The surface we are looking at belongs to a ketosteroid isomerase-like protein from Actinomycetes. It is made largely of loops, with a few strand and helix residues, and it mixes aromatic and aliphatic side chains with charges and available backbone groups. A minibinder of 94 residues covers it.

Here is the target: MAEVEERVRHYYPTVDSGDAEAVAALFAEDAVYARPGYQPLRGRAAILAFYTGDRVIAEGRHTVDRVLVAGGRAAVQGRFDGVLKDGSEVAVEFADFFDVDDAGAFTERTTYFYAPLV

And here is the starting binder: SKLLFELKSPMGVKVEAYRDKDGAVFIISKKSPEKKVSIDMIEEIARSIQKILRDNFGLEAEFRREGEKFVLKVDPPEKLIKAIKLAIVTMFLD

A model of the two together, with the target as the first chain:
């Protein structure tokens, strides 16, 4: 339980560092990363390609507000603050759901965003 | 026509939004000529944007294909442009 929470909390500084290989290494070989806008990324290679691809952000930071753990599953609430490559600022709230295997690797990540659209 | 915003995604797809006399035009295309991006991926992103406009903003966009790009035509109130941009940006955040 504490090990799962520690692994999940570690994810966000790793992503913020921009080290795509370090991020991909946190996932299991056959992991699934689901996010808005297109089909899930399937497998570590697809996840690595996503993080080595062009990014809309110039810089950004995740802040974790809450982590709930039940067995090998975790739910995260947090915030992302960043600057886009066009110079505009972005701030959004997010939720992530992780599944973690016995080796401590992420087998699933599902991301949701909360924004005041109306 | 005036550029409202441009977004380049990790999937090699670009989203451009322009204001013209009849509303706004969203163009979804390859980020650059050398990128290998399937037309199906470009269409998937364009359909997702169409769905966002309809479901989150109540806006029905005309949808058409022009060669290797997709065009959405819609007339959003100016006050919604920032919110529409944010919704599209979340498709590509880390």
């Amino acid at each position: 339980m504490a090990e799962v929470e520690e692994r999940v909390r570690h994810y966000y500084p790793t992503v913020d560092s921009g080290d795509a290989e370090a991020v991909a290494a946190l996932f299991a070989e056959d992991a699934v990363y689901a996010r808005p806008g297109y089909q899930p990324l399937r497998g570590r290679a697809a996840i690595l390609a996503f993080y080595t691809g062009d990014r809309v952000i110039a810089e950004g930071r995740h802040t974790v507000d809450r982590v709930l753990v039940a067995g090998g599953r975790a739910a995260v609430q947090g915030r992302f603050d960043g600057v886009l490559k066009d110079g505009s600022e972005v701030a959004v709230e997010f939720a992530d759901f992780f599944d973690v295997d016995d080796a401590g690797a992420f087998t699933e990540r599902t991301t949701y965003f909360y924004a005041p659209l109306v | 026509s005036k550029l409202l915003f441009e977004l380049k995604s990790p999937m090699g797809v670009k989203v451009e939004a322009y204001r013209d006399k009849d509303g706004a035009v969203f163009i979804i295309s390859k980020k650059s000529p050398e990128k290998k991006v399937s037309i199906d991926m470009i269409e998937e992103i364009a359909r997702s944007i169409q769905k966002i406009l309809r479901d989150n903003f109540g806006l029905e966009a005309e949808f058409r294909r022009e060669g290797e790009k997709f065009v959405l035509k819609v007339d959003p109130p100016e006050k919604l442009i920032k919110a529409i941009k944010l919704a599209i940006v979340t498709m590509f955040l880390d």

Every structure and every effect of a sequence change that follows is computed, not measured.

At the start, the binder's helix 1 lies against target G37 to Q39. Helix 2 passes target L84 and V92 and leads into a short tail, whose last residue, D94, pairs with target R55. We compare each mutant with its parent, meaning the best design so far.

## L80→Y and A87→H

We begin with two changes in helix 2. Binder L80 has no consistent partner on the target, and A87 only grazes target L117. We can flag this pair as probably binding far more tightly than the parent.

Y80 now rests on target V118, while H87 lies against target A115 and hydrogen-bonds to its backbone. Binder L86 also picks up target P116, though binder N56 leaves target L117. A better hold on the target's C-terminal loop is the likely reason, but this mutant cannot divide the credit. Both changes carry forward.

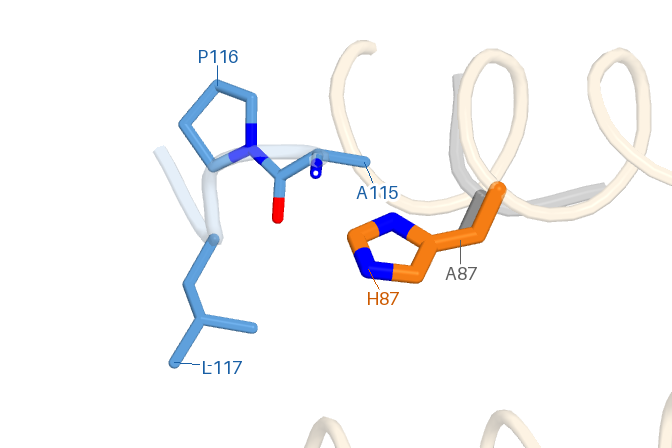
A87→H beside target A115, P116 and L117, with the old side chain gray, the new one orange and the target's residues blue. Each close-up shows one of several predicted models, with close polar atoms joined by dashes; the discussion ignores those that don't recur across predictions.

## V89→L

Binder V89, in helix 2, sits against target L84. With leucine there, we'd expect weaker binding than the parent's, so valine stays.

Leucine keeps that contact and adds target V56 and V90, but binder F92 loses target Y38, and binder L93 loses target F80. The longer side chain may win its contacts by unseating its neighbors.

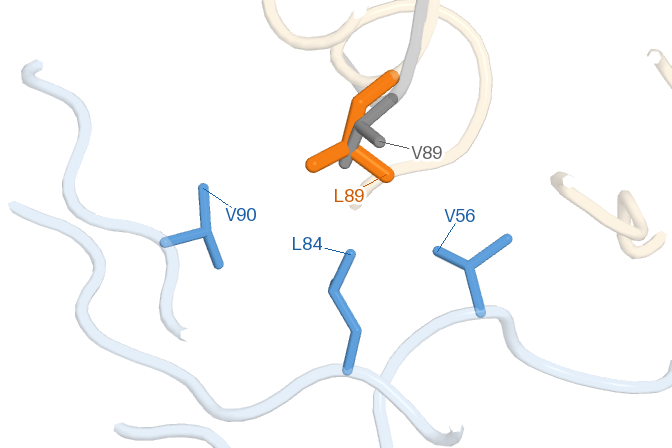
V89→L with target V56, L84 and V90.

## L86→K

One turn earlier, binder L86 nestles against target V90, A115 and P116. L86→K yields a binder predicted to grip less firmly, and we keep leucine.

Lysine touches target V92 and hydrogen-bonds to the backbone of target A91. Meanwhile binder H87 loses its hydrogen bond, and binder F57 and A83 come off target L117. Leucine seems to bridge a strand and the terminal loop, a nonpolar job that suits a charged residue poorly.

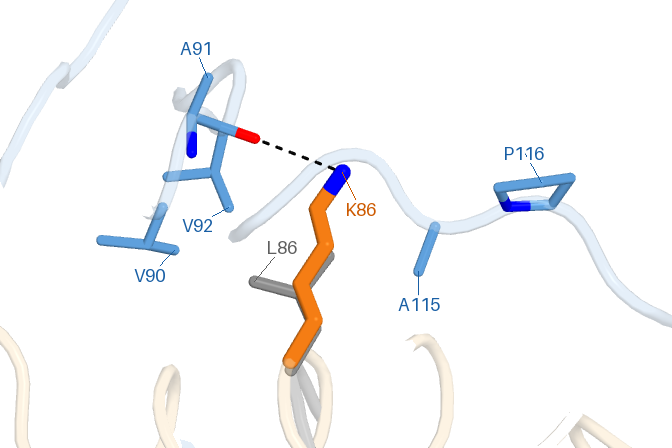
L86→K with target V90, A91, V92, A115 and P116.

## L86→Y

Now the same leucine, between target V90, A115 and P116, becomes tyrosine. According to the model, this greatly decreases binding, so L86 remains.

The ring lies on target V90 and V92 but gives up A115 and P116, and binder A83 loses target L117. Like lysine, tyrosine holds the strand and lets go of the loop, which suggests that size and shape matter here.

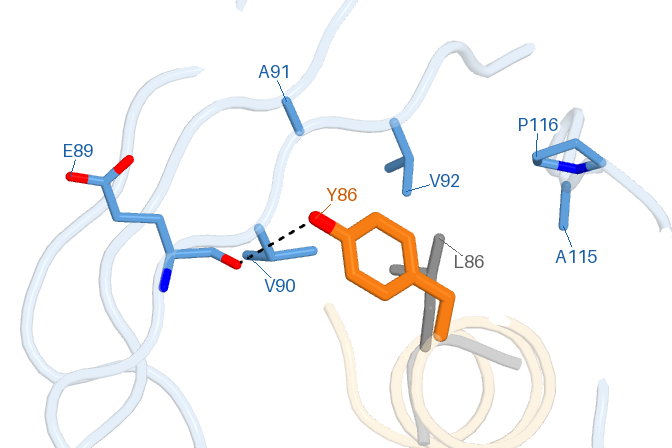
L86→Y with target E89 to V92, A115 and P116.

## K31→S

Binder K31, in a loop, leans on target D54 and forms a salt bridge with it. K31→S is predicted to strengthen binding, and this mutant becomes the parent.

Serine hardly reaches D54, but binder K35 takes over the salt bridge. Perhaps K35 is the better-placed partner, and shortening residue 31 makes way for it.

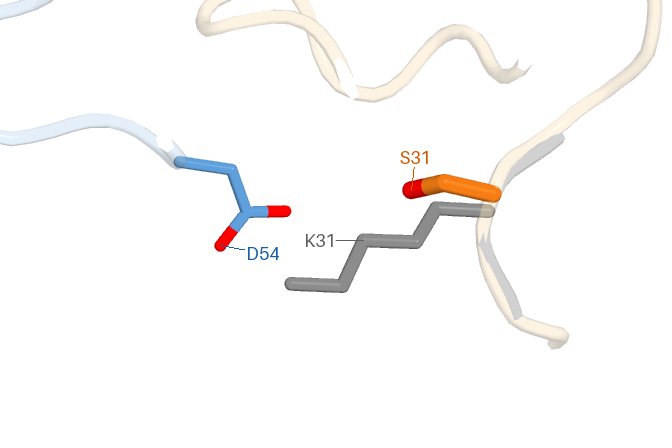
K31→S with target D54.

## H87→L

Back in helix 2, binder H87 rests on target A115 in this parent. The computed effect of H87→L on binding is unfavorable, so histidine stays.

Leucine only skims target A115 and P116. Binder F57 gains target V118, while binder L93 loses target I57. Leucine probably fits this loop less well, and it has no polar group to offer the backbone.

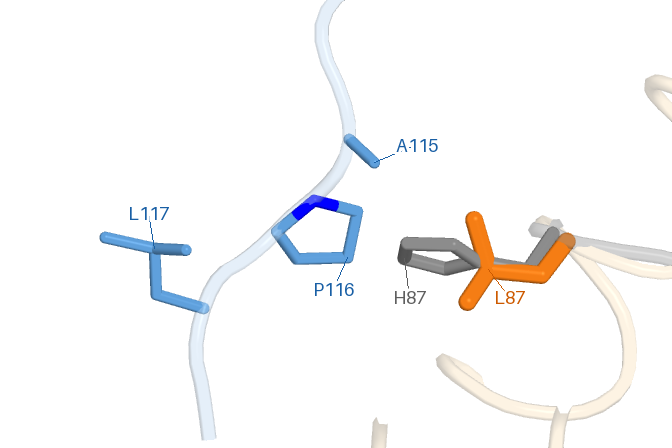
H87→L with target A115, P116 and L117.

## Y80→M

Binder Y80, early in helix 2, contacts target V118. We can flag Y80→M as probably indistinguishable from the parent in predicted binding, and we retain tyrosine.

Methionine merely brushes target L117 and V118. Binder H87 gains a hydrogen bond to the backbone of target P116, and binder M91 stops resting on target Y38. The ring looks dispensable, hinting that histidine mattered more in our opening pair.

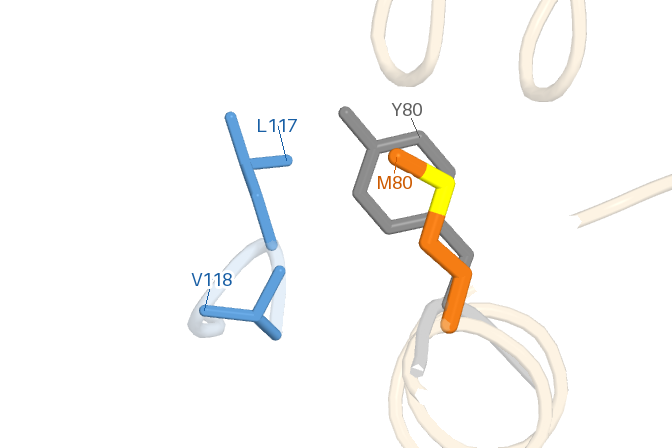
Y80→M with target L117 and V118.

## A83→G

Binder A83, also in helix 2, lies against target L117. For A83→G, we'd expect stronger binding than the parent's, and glycine carries forward.

Glycine makes only glancing contact with target P116 and L117, and nothing new appears elsewhere, so the contacts don't explain the gain. Glycine usually costs a helix some stability; possibly the extra room for the target's loop outweighs that.

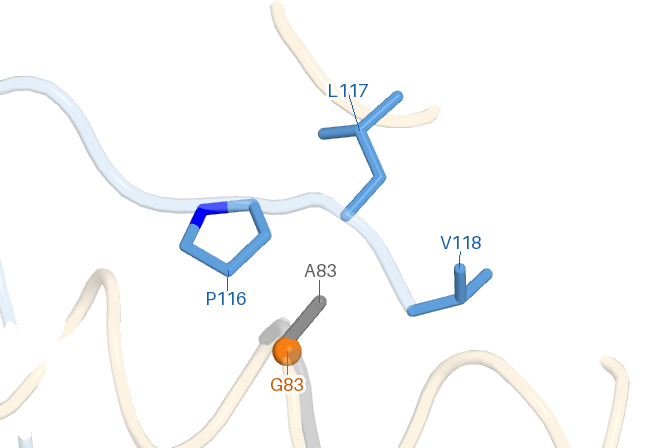
A83→G with target P116, L117 and V118.

## H87→Y

In the new parent, binder H87 both touches target A115 and hydrogen-bonds to its backbone. H87→Y gives a binder modelled to hold the target less firmly, so we set it aside.

Tyrosine still touches A115, but the hydrogen bond is gone. A ring alone is apparently not enough, and the hydroxyl probably sits too far out to replace histidine's nitrogen.

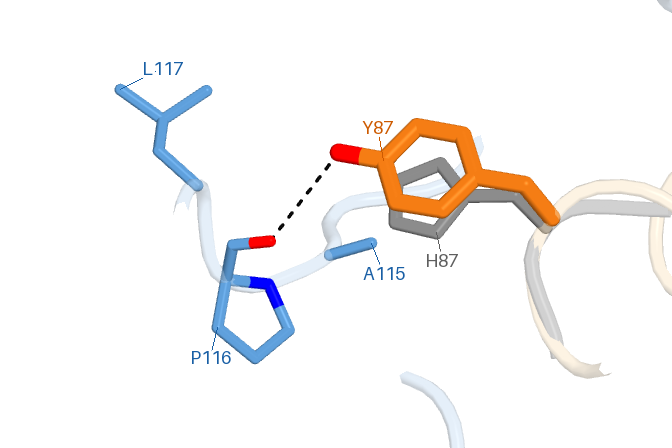
H87→Y with target A115, P116 and L117.

## K79→W and T90→W

Here two tryptophans enter helix 2. Binder K79 contacts target V118, while T90 sits on target F113 and makes a backbone hydrogen bond to target R35. In the model, the pair sharply decreases binding, and neither change is kept.

W79 finds no lasting partner. W90 retains threonine's contacts and adds target V92 and A115, but binder F57, Y80 and L86 lose target L117, V118 and V92, respectively. Crowding at position 90 is plausible, though either change could be responsible.

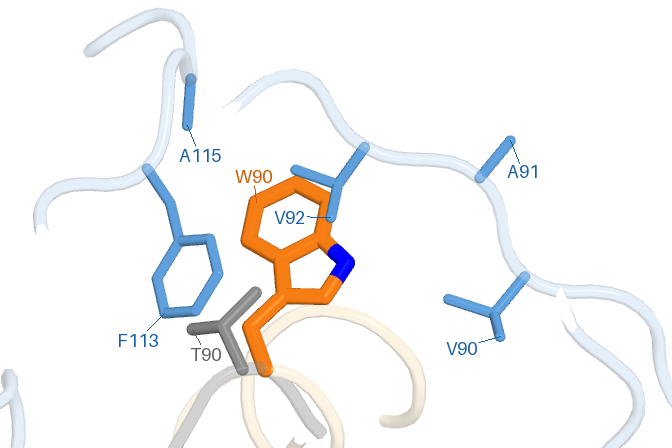
T90→W with target V90, A91, V92, F113 and A115.

## E44→D and I45→G

Over in helix 1, binder E44 lies on target Y38 and hydrogen-bonds to the backbone of Q39, while binder I45 grazes target G37 and Y38. Together, the changes leave predicted binding about the same, so the parent stands.

The shorter D44 keeps the Y38 contact but loses the hydrogen bond. Binder G45 and M41 gain backbone hydrogen bonds to Y38, with M41 also resting against it, while binder M91 loses its own bond there. The gains and losses may simply cancel.

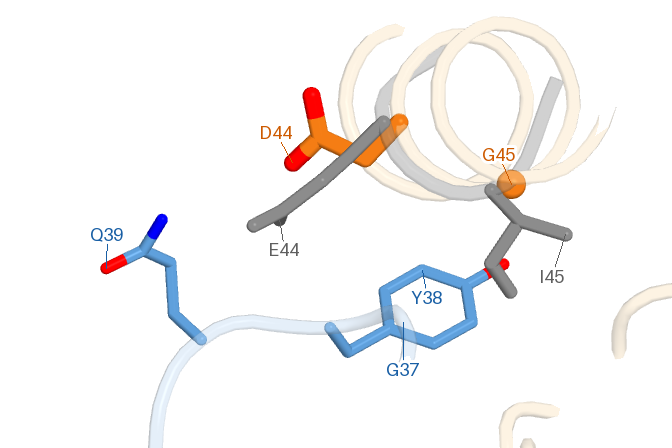
E44→D and I45→G with target G37, Y38 and Q39.

## H87→Q

We return to binder H87, with its contact and hydrogen bond to target A115. The computed effect of H87→Q on binding is essentially nil, and we continue with histidine.

Glutamine makes the bond to the A115 backbone and touches target L117. Binder N56 also reaches L117, while binder K79 leaves target V118. Since leucine and tyrosine lack that bond and fall short, a well-placed polar group seems more important here than a ring.

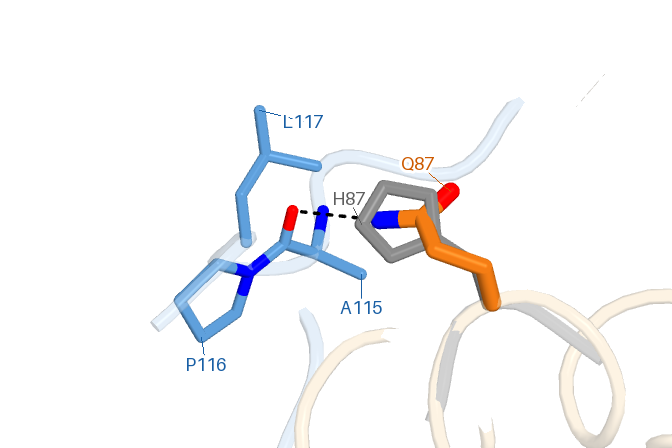
H87→Q with target A115, P116 and L117.

## L7→A

Binder L7, on the first strand, meets target V56. L7→A is expected to weaken binding, so leucine remains.

Alanine scarcely reaches V56. Binder V89 picks up that contact, but binder D94 loses its backbone hydrogen bond to target R109. Trimming the leucine likely leaves a hydrophobic gap that V89 cannot fully cover.

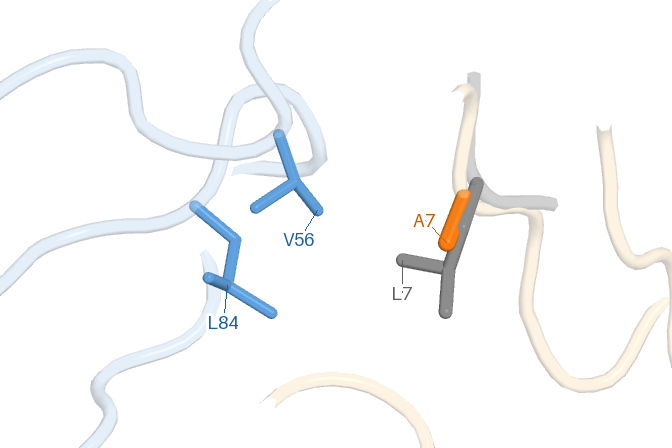
L7→A with target V56 and L84.

## E44→K

This change reverses the charge of binder E44, the helix 1 residue that touches target Y38 and bonds to the Q39 backbone. We flag it as probably looser than the parent in predicted binding, and keep glutamate.

Lysine loses both interactions and only brushes target G37 and Q39. A carboxylate can accept a hydrogen bond from a backbone amide, which lysine's side chain cannot. The aspartate mutant also lacks the bond, but it keeps Y38 and gains other contacts, which may explain the difference.

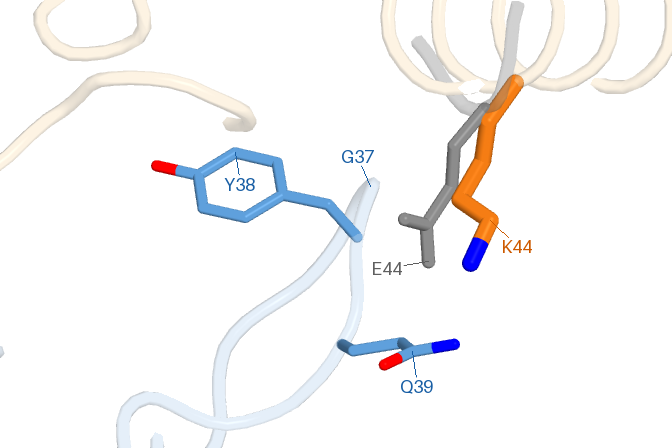
E44→K with target G37, Y38 and Q39.

## K8→R and A24→V

Binder K8, on strand 1, lightly touches target D54, R55 and V56, and A24, on strand 3, has no regular contact. The pair yields a binder predicted to grip about as firmly as the parent, and neither change is adopted.

Arginine skims the same residues, and valine finds no partner. Both changes are conservative and probably too peripheral to matter.

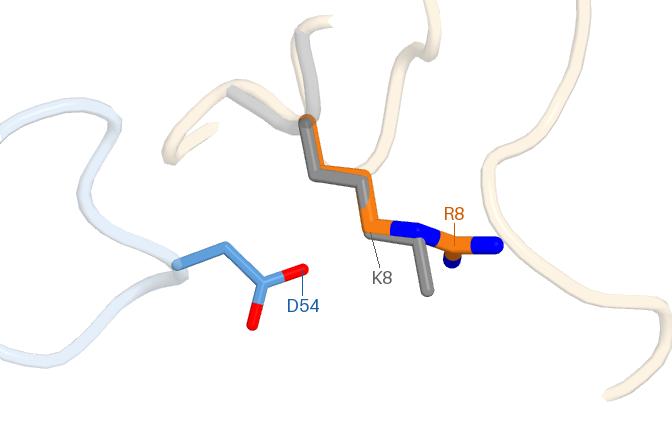
K8→R with target D54.

## D94→Y

At the binder's tip, D94 touches target V15 and Y51, makes backbone hydrogen bonds to target Y33 and R109, and forms a salt bridge with target R55. According to the model, D94→Y decreases binding, so aspartate stays.

Tyrosine preserves the backbone bonds and packing, and adds packing against target F50 and R55. However, the salt bridge becomes an ordinary hydrogen bond. The charge pair appears to be worth more than the added surface.

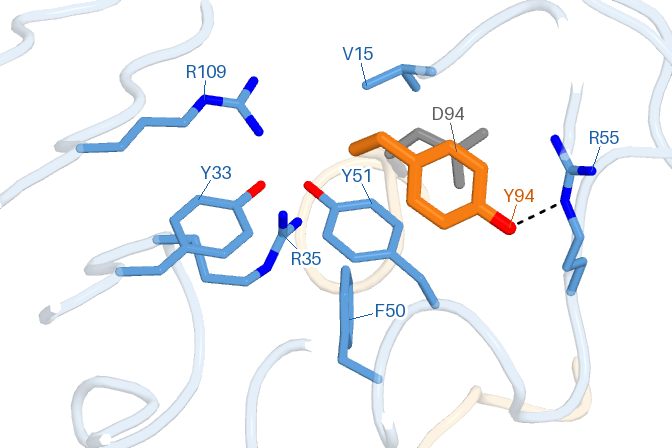
D94→Y with target V15, Y33, R35, F50, Y51, R55 and R109.

## V71→I

Binder V71, on strand 5, makes no sustained contact with the target. V71→I leaves predicted binding essentially unchanged, and the parent stands.

Isoleucine does not engage the target either, and the binder presumably accommodates the extra carbon without disturbing the interface.

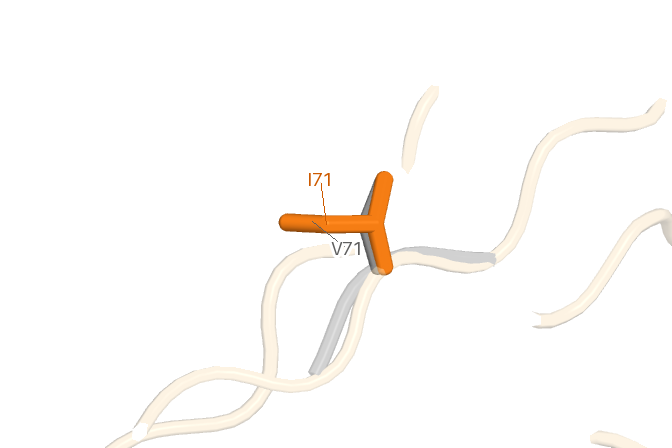
V71→I, with no target residue close enough to be drawn.

## The design as a whole

The best design overall carries K31→S, L80→Y, A83→G and A87→H. It is predicted to bind far better than the start, and its interface is modelled with confidence.

Here is its sequence: SKLLFELKSPMGVKVEAYRDKDGAVFIISKSSPEKKVSIDMIEEIARSIQKILRDNFGLEAEFRREGEKFVLKVDPPEKYIKGIKLHIVTMFLD

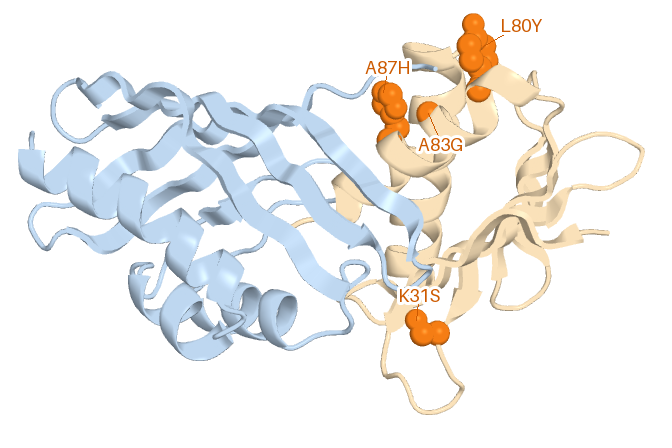
The whole final complex, with the target pale blue, the binder pale orange and the side chains that differ from the start as orange spheres.

So what does this target want from a binder? The predictions favor an interface carried by helix 2 and its tail. Binder residues 90, 91 and 93 offer backbone hydrogen bonds to target R35, F92 and L93 supply hydrophobic packing, and an acidic residue at 94 pairs with target R55. Along the helix, the preference is for leucine at 86, a compact valine at 89, glycine over alanine at 83, and histidine or glutamine at 87 to reach the backbone of target A115. Position 80 accepts tyrosine or methionine.

Around that core, the predictions favor leucine at binder position 7 against target V56, an acidic residue at 44 beside target Y38, and serine at 31, with binder K35 pairing with target D54. They argue against lysine at 44 or 86, extra bulk at 86 or 89, and the tryptophan pair at 79 and 90. Above all, they discourage adding contacts at the cost of an existing salt bridge, a backbone hydrogen bond or a neighbor's fit, unless something comparable takes its place.